Tuning a two-helix minibinder against ribosomal protein uL10

The starting design is a 64-residue minibinder, two helices joined by a short loop, that lies along a largely hydrophobic stretch of large ribosomal subunit protein uL10 from Chloroflexota. All structures and binding outcomes here are computed, not measured.

Target sequence, possibly a single domain: MPTARKETSVAELKKLVEKASIVIGAEYRGLTVKEVTALRRSLREAGVEVRVVKNRLFQLAAKQAGVPDAGQVVEGPTMIVFGYGDIVAPSKAIADYVRTARNAFAAKKVYLDGNVVAGSIVAELASLPTREQLIGQLAGAFMSPLQTFVNQINDSMQSFARLVDARAKQLEEAA

Starting binder sequence: MDIKKKKKKLKKILKLFFIIFILNFKILYILINGDSPSAYIKIYKLLKESKKLQRELKKEIDSL

The predicted pose of the binder on its target:
Amino acid sequence: MPTARKETSVAELKKLVEKASIVIGAEYRGLTVKEVTALRRSLREAGVEVRVVKNRLFQLAAKQAGVPDAGQVVEGPTMIVFGYGDIVAPSKAIADYVRTARNAFAAKKVYLDGNVVAGSIVAELASLPTREQLIGQLAGAFMSPLQTFVNQINDSMQSFARLVDARAKQLEEAA
Amino acid sequence: MDIKKKKKKLKKILKLFFIIFILNFKILYILINGDSPSAYIKIYKLLKESKKLQRELKKEIDSL
Repeated sequence: MPTARKETSVAELKKLVEKASIVIGAEYRGLTVKEVTALRRSLREAGVEVRVVKNRLFQLAAKQAGVPDAGQVVEGPTMIVFGYGDIVAPSKAIADYVRTARNAFAAKKVYLDGNVVAGSIVAELASLPTREQLIGQLAGAFMSPLQTFVNQINDSMQSFARLVDARAKQLEEAA
Repeated sequence: MDIKKKKKKLKKILKLFFIIFILNFKILYILINGDSPSAYIKIYKLLKESKKLQRELKKEIDSL
């Protein structure tokens, strides 16, 4: 039977799961207490929620939230990272930490778009431009072929103007 | 470059324009209909393909 404290913890986790756009289950064994503290601070600065809880409490919370598949991100001792709205920032924070710290920390499984996927997707997500940047790149992709044509037309017109000037100069000299 | 070669190159340029615009509209469709992470990954990969085709188009135009 769960105690009152376990029921309160499950209720808190349920709220986090319901809000989350992405849930990352990460391996944190082999890190010192100082490394874990620094990691939690780094992720908090990126605006994400971090929890280390018993896997069964998280699985219960995911079931109560109506997304039992999210419970699959926990396997063994797991640090759970919750991202809200923007899924690039938490992925980038994790990818940056893995690159610089060079310790045993790694994303194991990720719950995303109603599916559980491998932790390797974190690197792909970390490299994504923002929505605004993608919109800008698409606008440029529409404009670039048109600009190339305009530049070619201008070059042709300038070549014609030079021929006209050369002919006029020849006629003046002949007089 | 003779007239037949220039005509063939112009046809290739027009085909590249058509392909690039079809691809860009596909990207736009996904962007409008999707806020999911999977959609953003697909959009980014398709944008890279569009940029590759744009470089090919510029190369063909510059060689006229």

The binder's first helix covers the target's L138, F142, P145 and L146, and its loop meets the target's R131. The second helix runs from the target's I87 and D113, past L128 and L134, to Q152. Each variant is built on the best design so far and compared with it. Substitutions are always in the binder, and residues numbered above 64 belong to the target.

What does F25→R/I41→M do? F25 rests on the target's F142, and I41 on I121, L125 and L128. Prediction: the modelled interaction gets much weaker, and no reliable pose emerges. Putting a charge against F142 may be costly, but the methionine could also contribute.

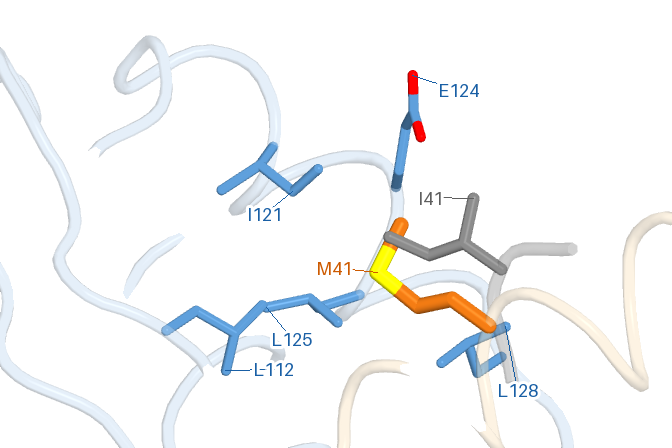
I41→M, with the old side chain in gray, the new one in orange and the target's residues, including I121, L125 and L128, in blue. Dashes in these pictures mark polar contacts in a single prediction; the discussion ignores those that don't recur across predictions.

How about F17→V/I20→M/I27→Q/S38→E? F17 covers the target's P145, L146 and F149, I20 grazes A141 and P145, I27 touches L138, and S38 hydrogen bonds to D113. Prediction: the set is very harmful, leaving the binder's placement uncertain. Glutamate beside the acidic D113 is one suspect, and lost hydrophobic contact along the first helix is another.

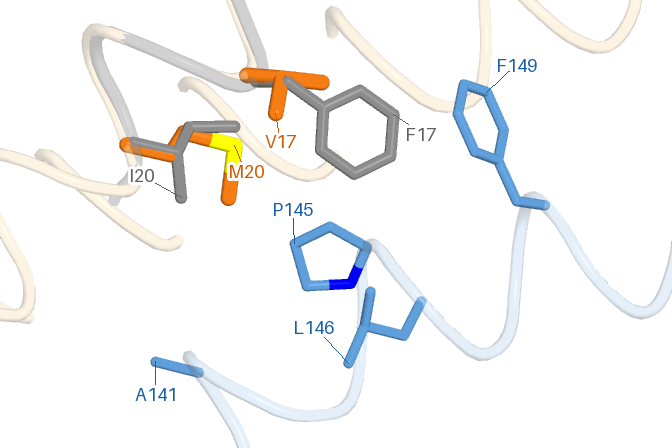
F17→V/I20→M laid onto the earlier design's pose, near the target's A141, P145, L146 and F149.

Next, what comes of N24→S/I27→Y/L28→W/I61→N? N24, I27 and L28 surround the target's L138, with N24 also touching A141 and F142 and hydrogen bonding to the A141 backbone. I61 meets T148, F149 and Q152. Prediction: the modelled interaction weakens sharply, with no dependable pose. Serine may be too short for that hydrogen bond, or the new rings may crowd L138.

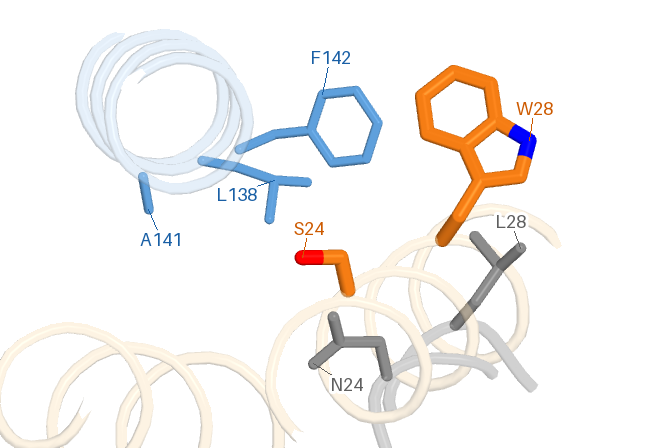
N24→S/L28→W beside the target's L138, A141 and F142.

What happens with P37→E/I41→N/L47→F/Q54→M, all in the second helix? P37 touches the target's I87, L112 and D113, while I41 sits on I121, L125 and L128. L47 meets Q137 and L138, and Q54 touches A141 and P145 and hydrogen bonds to S144. Prediction: the combination is strongly harmful, and the model cannot place the binder with confidence. Plausibly, the acid at 37 repels D113 and methionine forfeits the S144 bond, though neither effect is isolated.

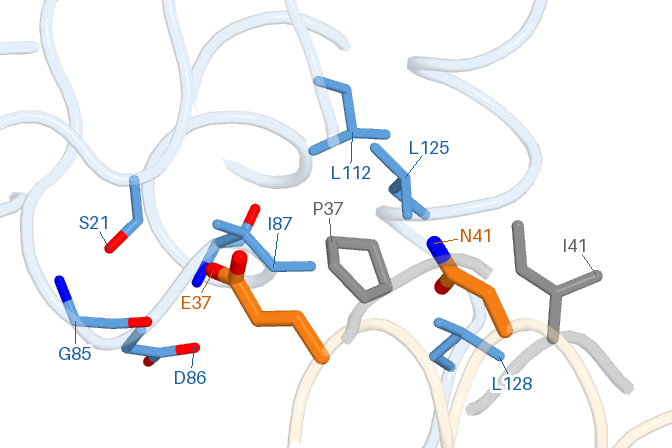
I41→N/P37→E laid onto the earlier design's pose, near the target's I87, L112, L125 and L128.

Where does the conservative set I27→L/I41→L/K51→R/K58→R lead? I27 contacts the target's L138, I41 contacts I121, L125 and L128, K51 hydrogen bonds to Q137, and K58 brushes T148. Prediction: the modelled interaction gets weaker. L27 and R58 make much the same contacts as before, but L41 trades L128 for E124, and R51 touches Q137 without a hydrogen bond. The binder's G34 and Y40 also lose their bonds to R131, so fewer polar links may explain the decline.

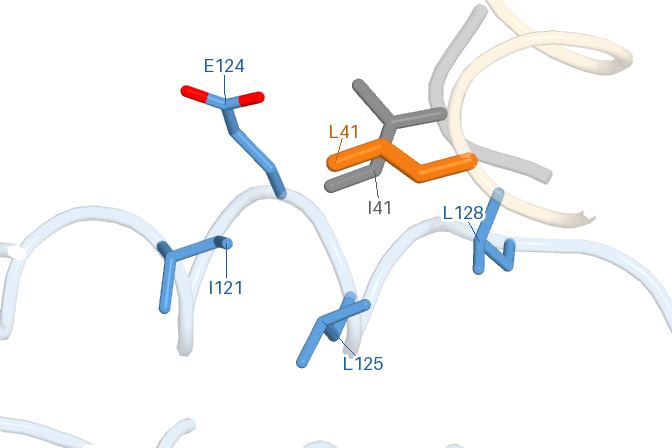
I41→L among the target's I121, E124, L125 and L128.

What about L28→F alone, where the leucine leans on the target's L138? Prediction: it is harmless, with no clear gain. F28 keeps that contact, although the binder's L31 and G34 lose some of their hold on R131. Either hydrophobic side chain seems adequate here, and the starting design stays.

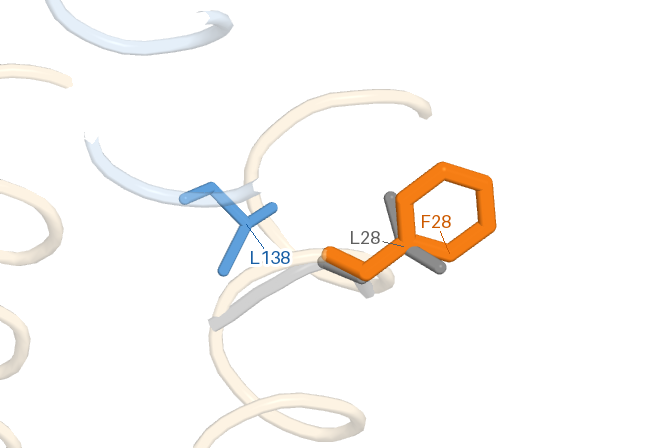
L28→F next to the target's L138.

Does L57→V matter, given that L57 touches the target's P145? Prediction: the modelled interaction becomes weaker. V57 makes no lasting contact with the target, and small gains elsewhere do not compensate. Valine is probably too short to reach P145, and it is also less suited to a helix than leucine.

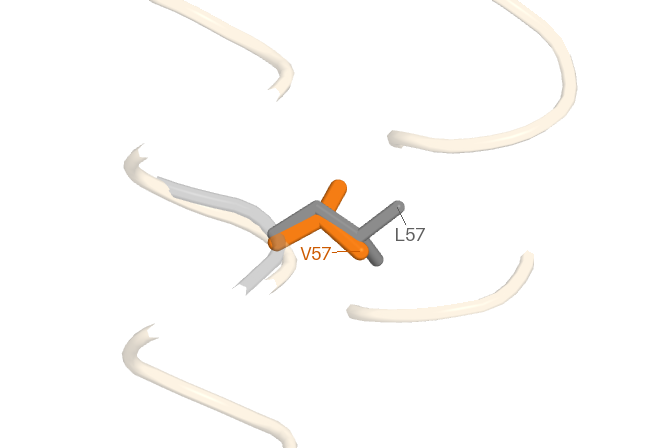
L57→V, with the old binder laid onto the new pose and no target residue near enough to draw.

What follows from F17→L/Y44→K? F17 lies across the target's P145, L146 and F149, and Y44 across L128, P129 and L134. Prediction: the modelled interaction is about unchanged, so the pair is not kept. L17 retains only P145, while K44 exchanges the tyrosine's contacts for a hydrogen bond to S127. That bond may offset the lost packing, or these rings may simply be dispensable.

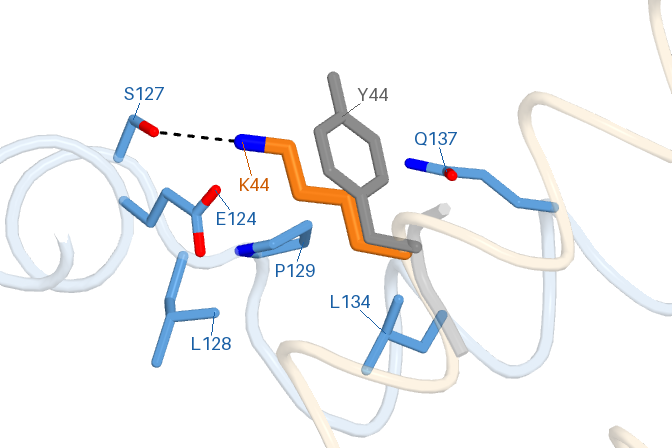
Y44→K near the target's S127, L128, P129 and L134.

How does N24→Q/L64→A fare? N24 nestles among the target's L138, A141 and F142, bonding to the A141 backbone, whereas the terminal L64 has no stable contact. Prediction: the pair is highly harmful, and no trustworthy pose is found. Position 24 is the likelier cause, since glutamine carries the same amide one carbon farther out, perhaps too far for this space.

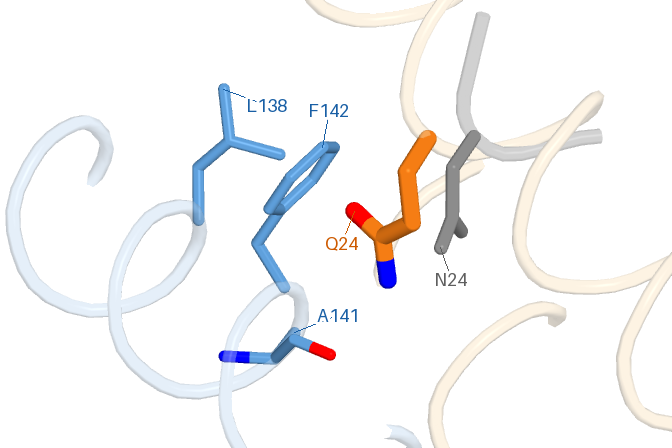
N24→Q beside the target's L138, A141 and F142.

What is the effect of S38→T/L57→F? S38 hydrogen bonds to the target's D113 through both backbone and side chain, and L57 touches P145. Prediction: the modelled interaction gets stronger, making this the best design so far. T38 keeps those bonds and also packs against D113, while F57 spreads over P145, T148 and F149. The binder's D35 loses its salt bridge to R131. Added packing probably outweighs that loss, and the valine result hints that reach matters at 57, but either substitution could be responsible.

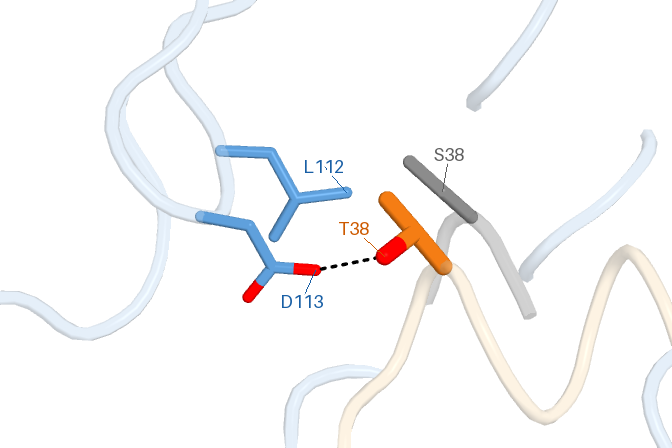
S38→T by the target's L112 and D113.

With those in place, what does P37→K/K51→H do? P37 contacts the target's I87, L112 and D113, and K51 now only skims Q137. Prediction: the pair is harmful. K37 keeps the proline's partners and adds a backbone hydrogen bond to D113, while H51 grazes Q137 and A141. Elsewhere, L31 stops packing on R131 and I41 on L128, but the contacts offer no clear explanation.

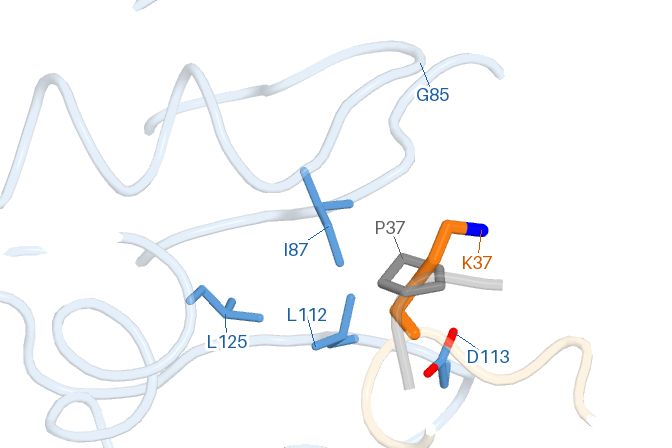
P37→K near the target's I87, L112 and D113.

And F25→Y/I41→A? F25 sits against the target's F142, and I41 against I121, L125 and L128. Prediction: the modelled interaction holds roughly steady, and the pair is not adopted. Both new residues make only glancing contacts, while the D35 salt bridge to R131 returns. A bulky side chain at 41 appears unnecessary, which casts more suspicion on arginine in the earlier F25→R/I41→M variant.

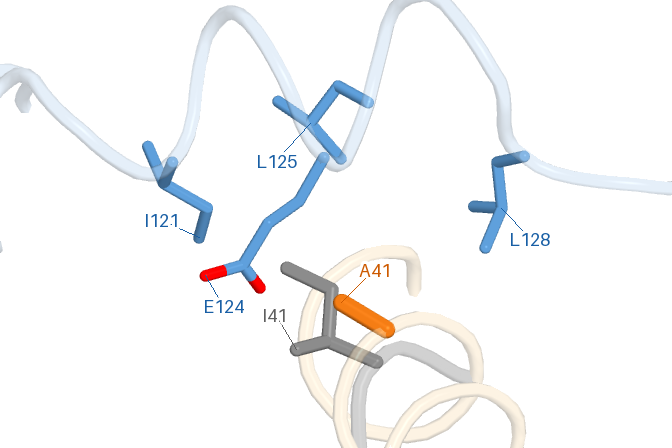
I41→A facing the target's I121, E124, L125 and L128.

What does Y40→N change? The tyrosine packs against the target's L128, R131 and L134 and hydrogen bonds to R131. Prediction: it is helpful, and this variant becomes the best design so far. N40 keeps the hydrogen bond and the leucine contacts but no longer packs against R131. The binder's D35 now packs there and regains its salt bridge, and L47 reaches L134. Removing the ring may let R131 settle closer to the binder's loop.

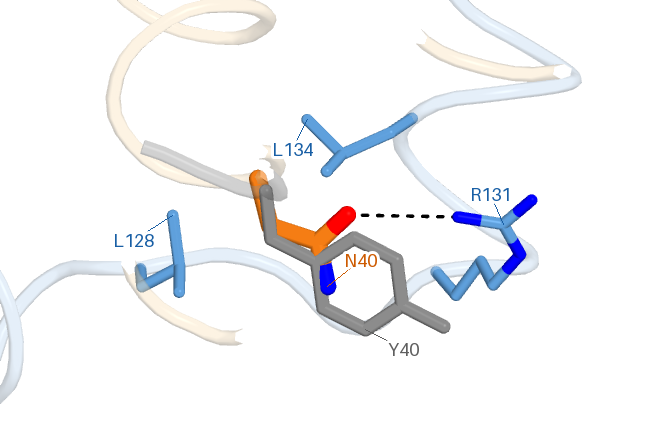
Y40→N among the target's L128, R131 and L134.

How does K5→E/G34→S/P37→Y/Q54→N play out? K5 has no regular partner on the target, and the G34 backbone bonds to R131. P37 touches I87, L112 and D113, while Q54 touches A141 and bonds to S144. Prediction: the modelled interaction grows stronger, and all four substitutions are carried forward. E5 remains out of contact, and S34 and N54 preserve their predecessors' hydrogen bonds. Y37 packs on I87, L112 and L125 and bonds to D113 through its backbone. Since lysine made that bond too in a variant that fared worse, the ring's hydrophobic reach is the more appealing explanation, though it is not tested alone.

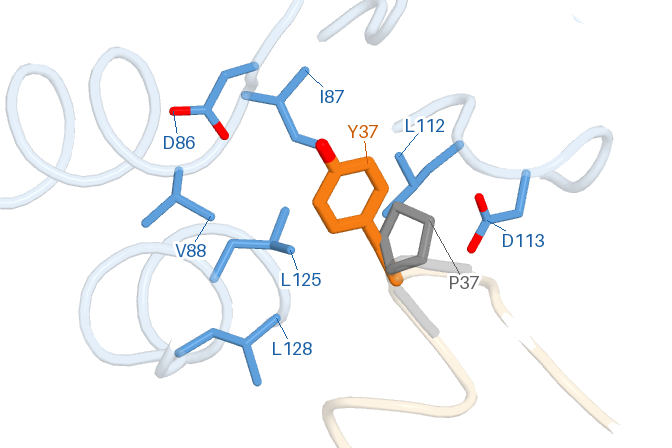
P37→Y near the target's I87, L112, D113 and L125.

What results from N24→D/Y37→P/N40→R/Y44→H? N24 bonds to the target's A141 backbone, Y37 covers I87, L112 and L125, N40 bonds to R131, and Y44 touches L128, P129 and L134. Prediction: the modelled interaction gets weaker. D24 keeps its packing but loses the bond, as expected of a side chain that normally cannot donate one. P37 gives up L125 and the backbone bond to D113, R40 bonds to the P129 backbone instead of R131, and H44 lets go of L134. Any of these could contribute.

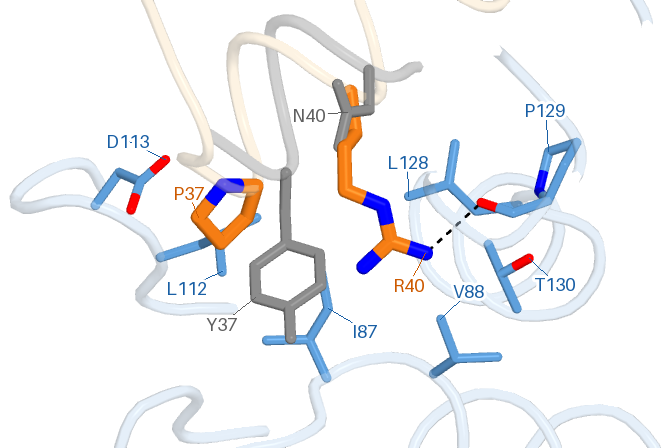
Y37→P/N40→R near the target's I87, L112, D113, L128 and P129.

Does I61→S make a difference, where the isoleucine rests on the target's T148 and Q152? Prediction: it is harmless but brings no clear benefit, so I61 stays. S61 only brushes those residues, and the binder's K58 loses contact with T148. This polar edge of the interface seems to contribute little.

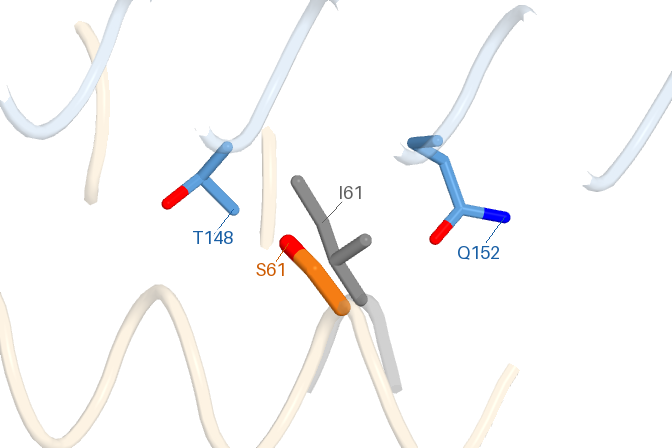
I61→S beside the target's T148 and Q152.

The overall best design carries K5→E/G34→S/P37→Y/S38→T/Y40→N/Q54→N/L57→F. Its modelled interaction is much stronger than the starting design's, and its interface is predicted with confidence.

Final binder sequence: MDIKEKKKKLKKILKLFFIIFILNFKILYILINSDSYTANIKIYKLLKESKKLNREFKKEIDSL

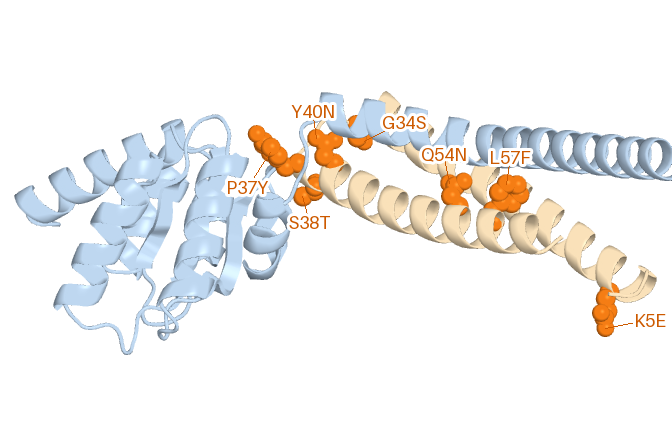
The whole final complex, with the target in pale blue, the binder in pale orange and the side chains that differ from the start as orange spheres.

The predictions favor a binder that covers the target's L138, F142 and P145 with hydrophobic side chains at 21, 25, 27, 28 and 47, plus a long one at 57, where the best design has phenylalanine. Within that surface they favor asparagine at 24, bonded to the A141 backbone, as every variant replacing it fares worse, albeit always alongside other substitutions.

Around the binder's loop, they favor a compact asparagine at 40 working with D35 to hold the target's R131. Tyrosine at 37 over I87, L112 and L125, threonine at 38 against D113, and an amide at 54 bonded to S144 also suit the models, although their evidence comes from combined substitutions. Positions 17, 41, 44 and 61 each tolerate at least one smaller side chain.

The predictions argue against shortening residue 57 to valine and, more tentatively, against acidic residues beside the target's D113 or a charge against F142.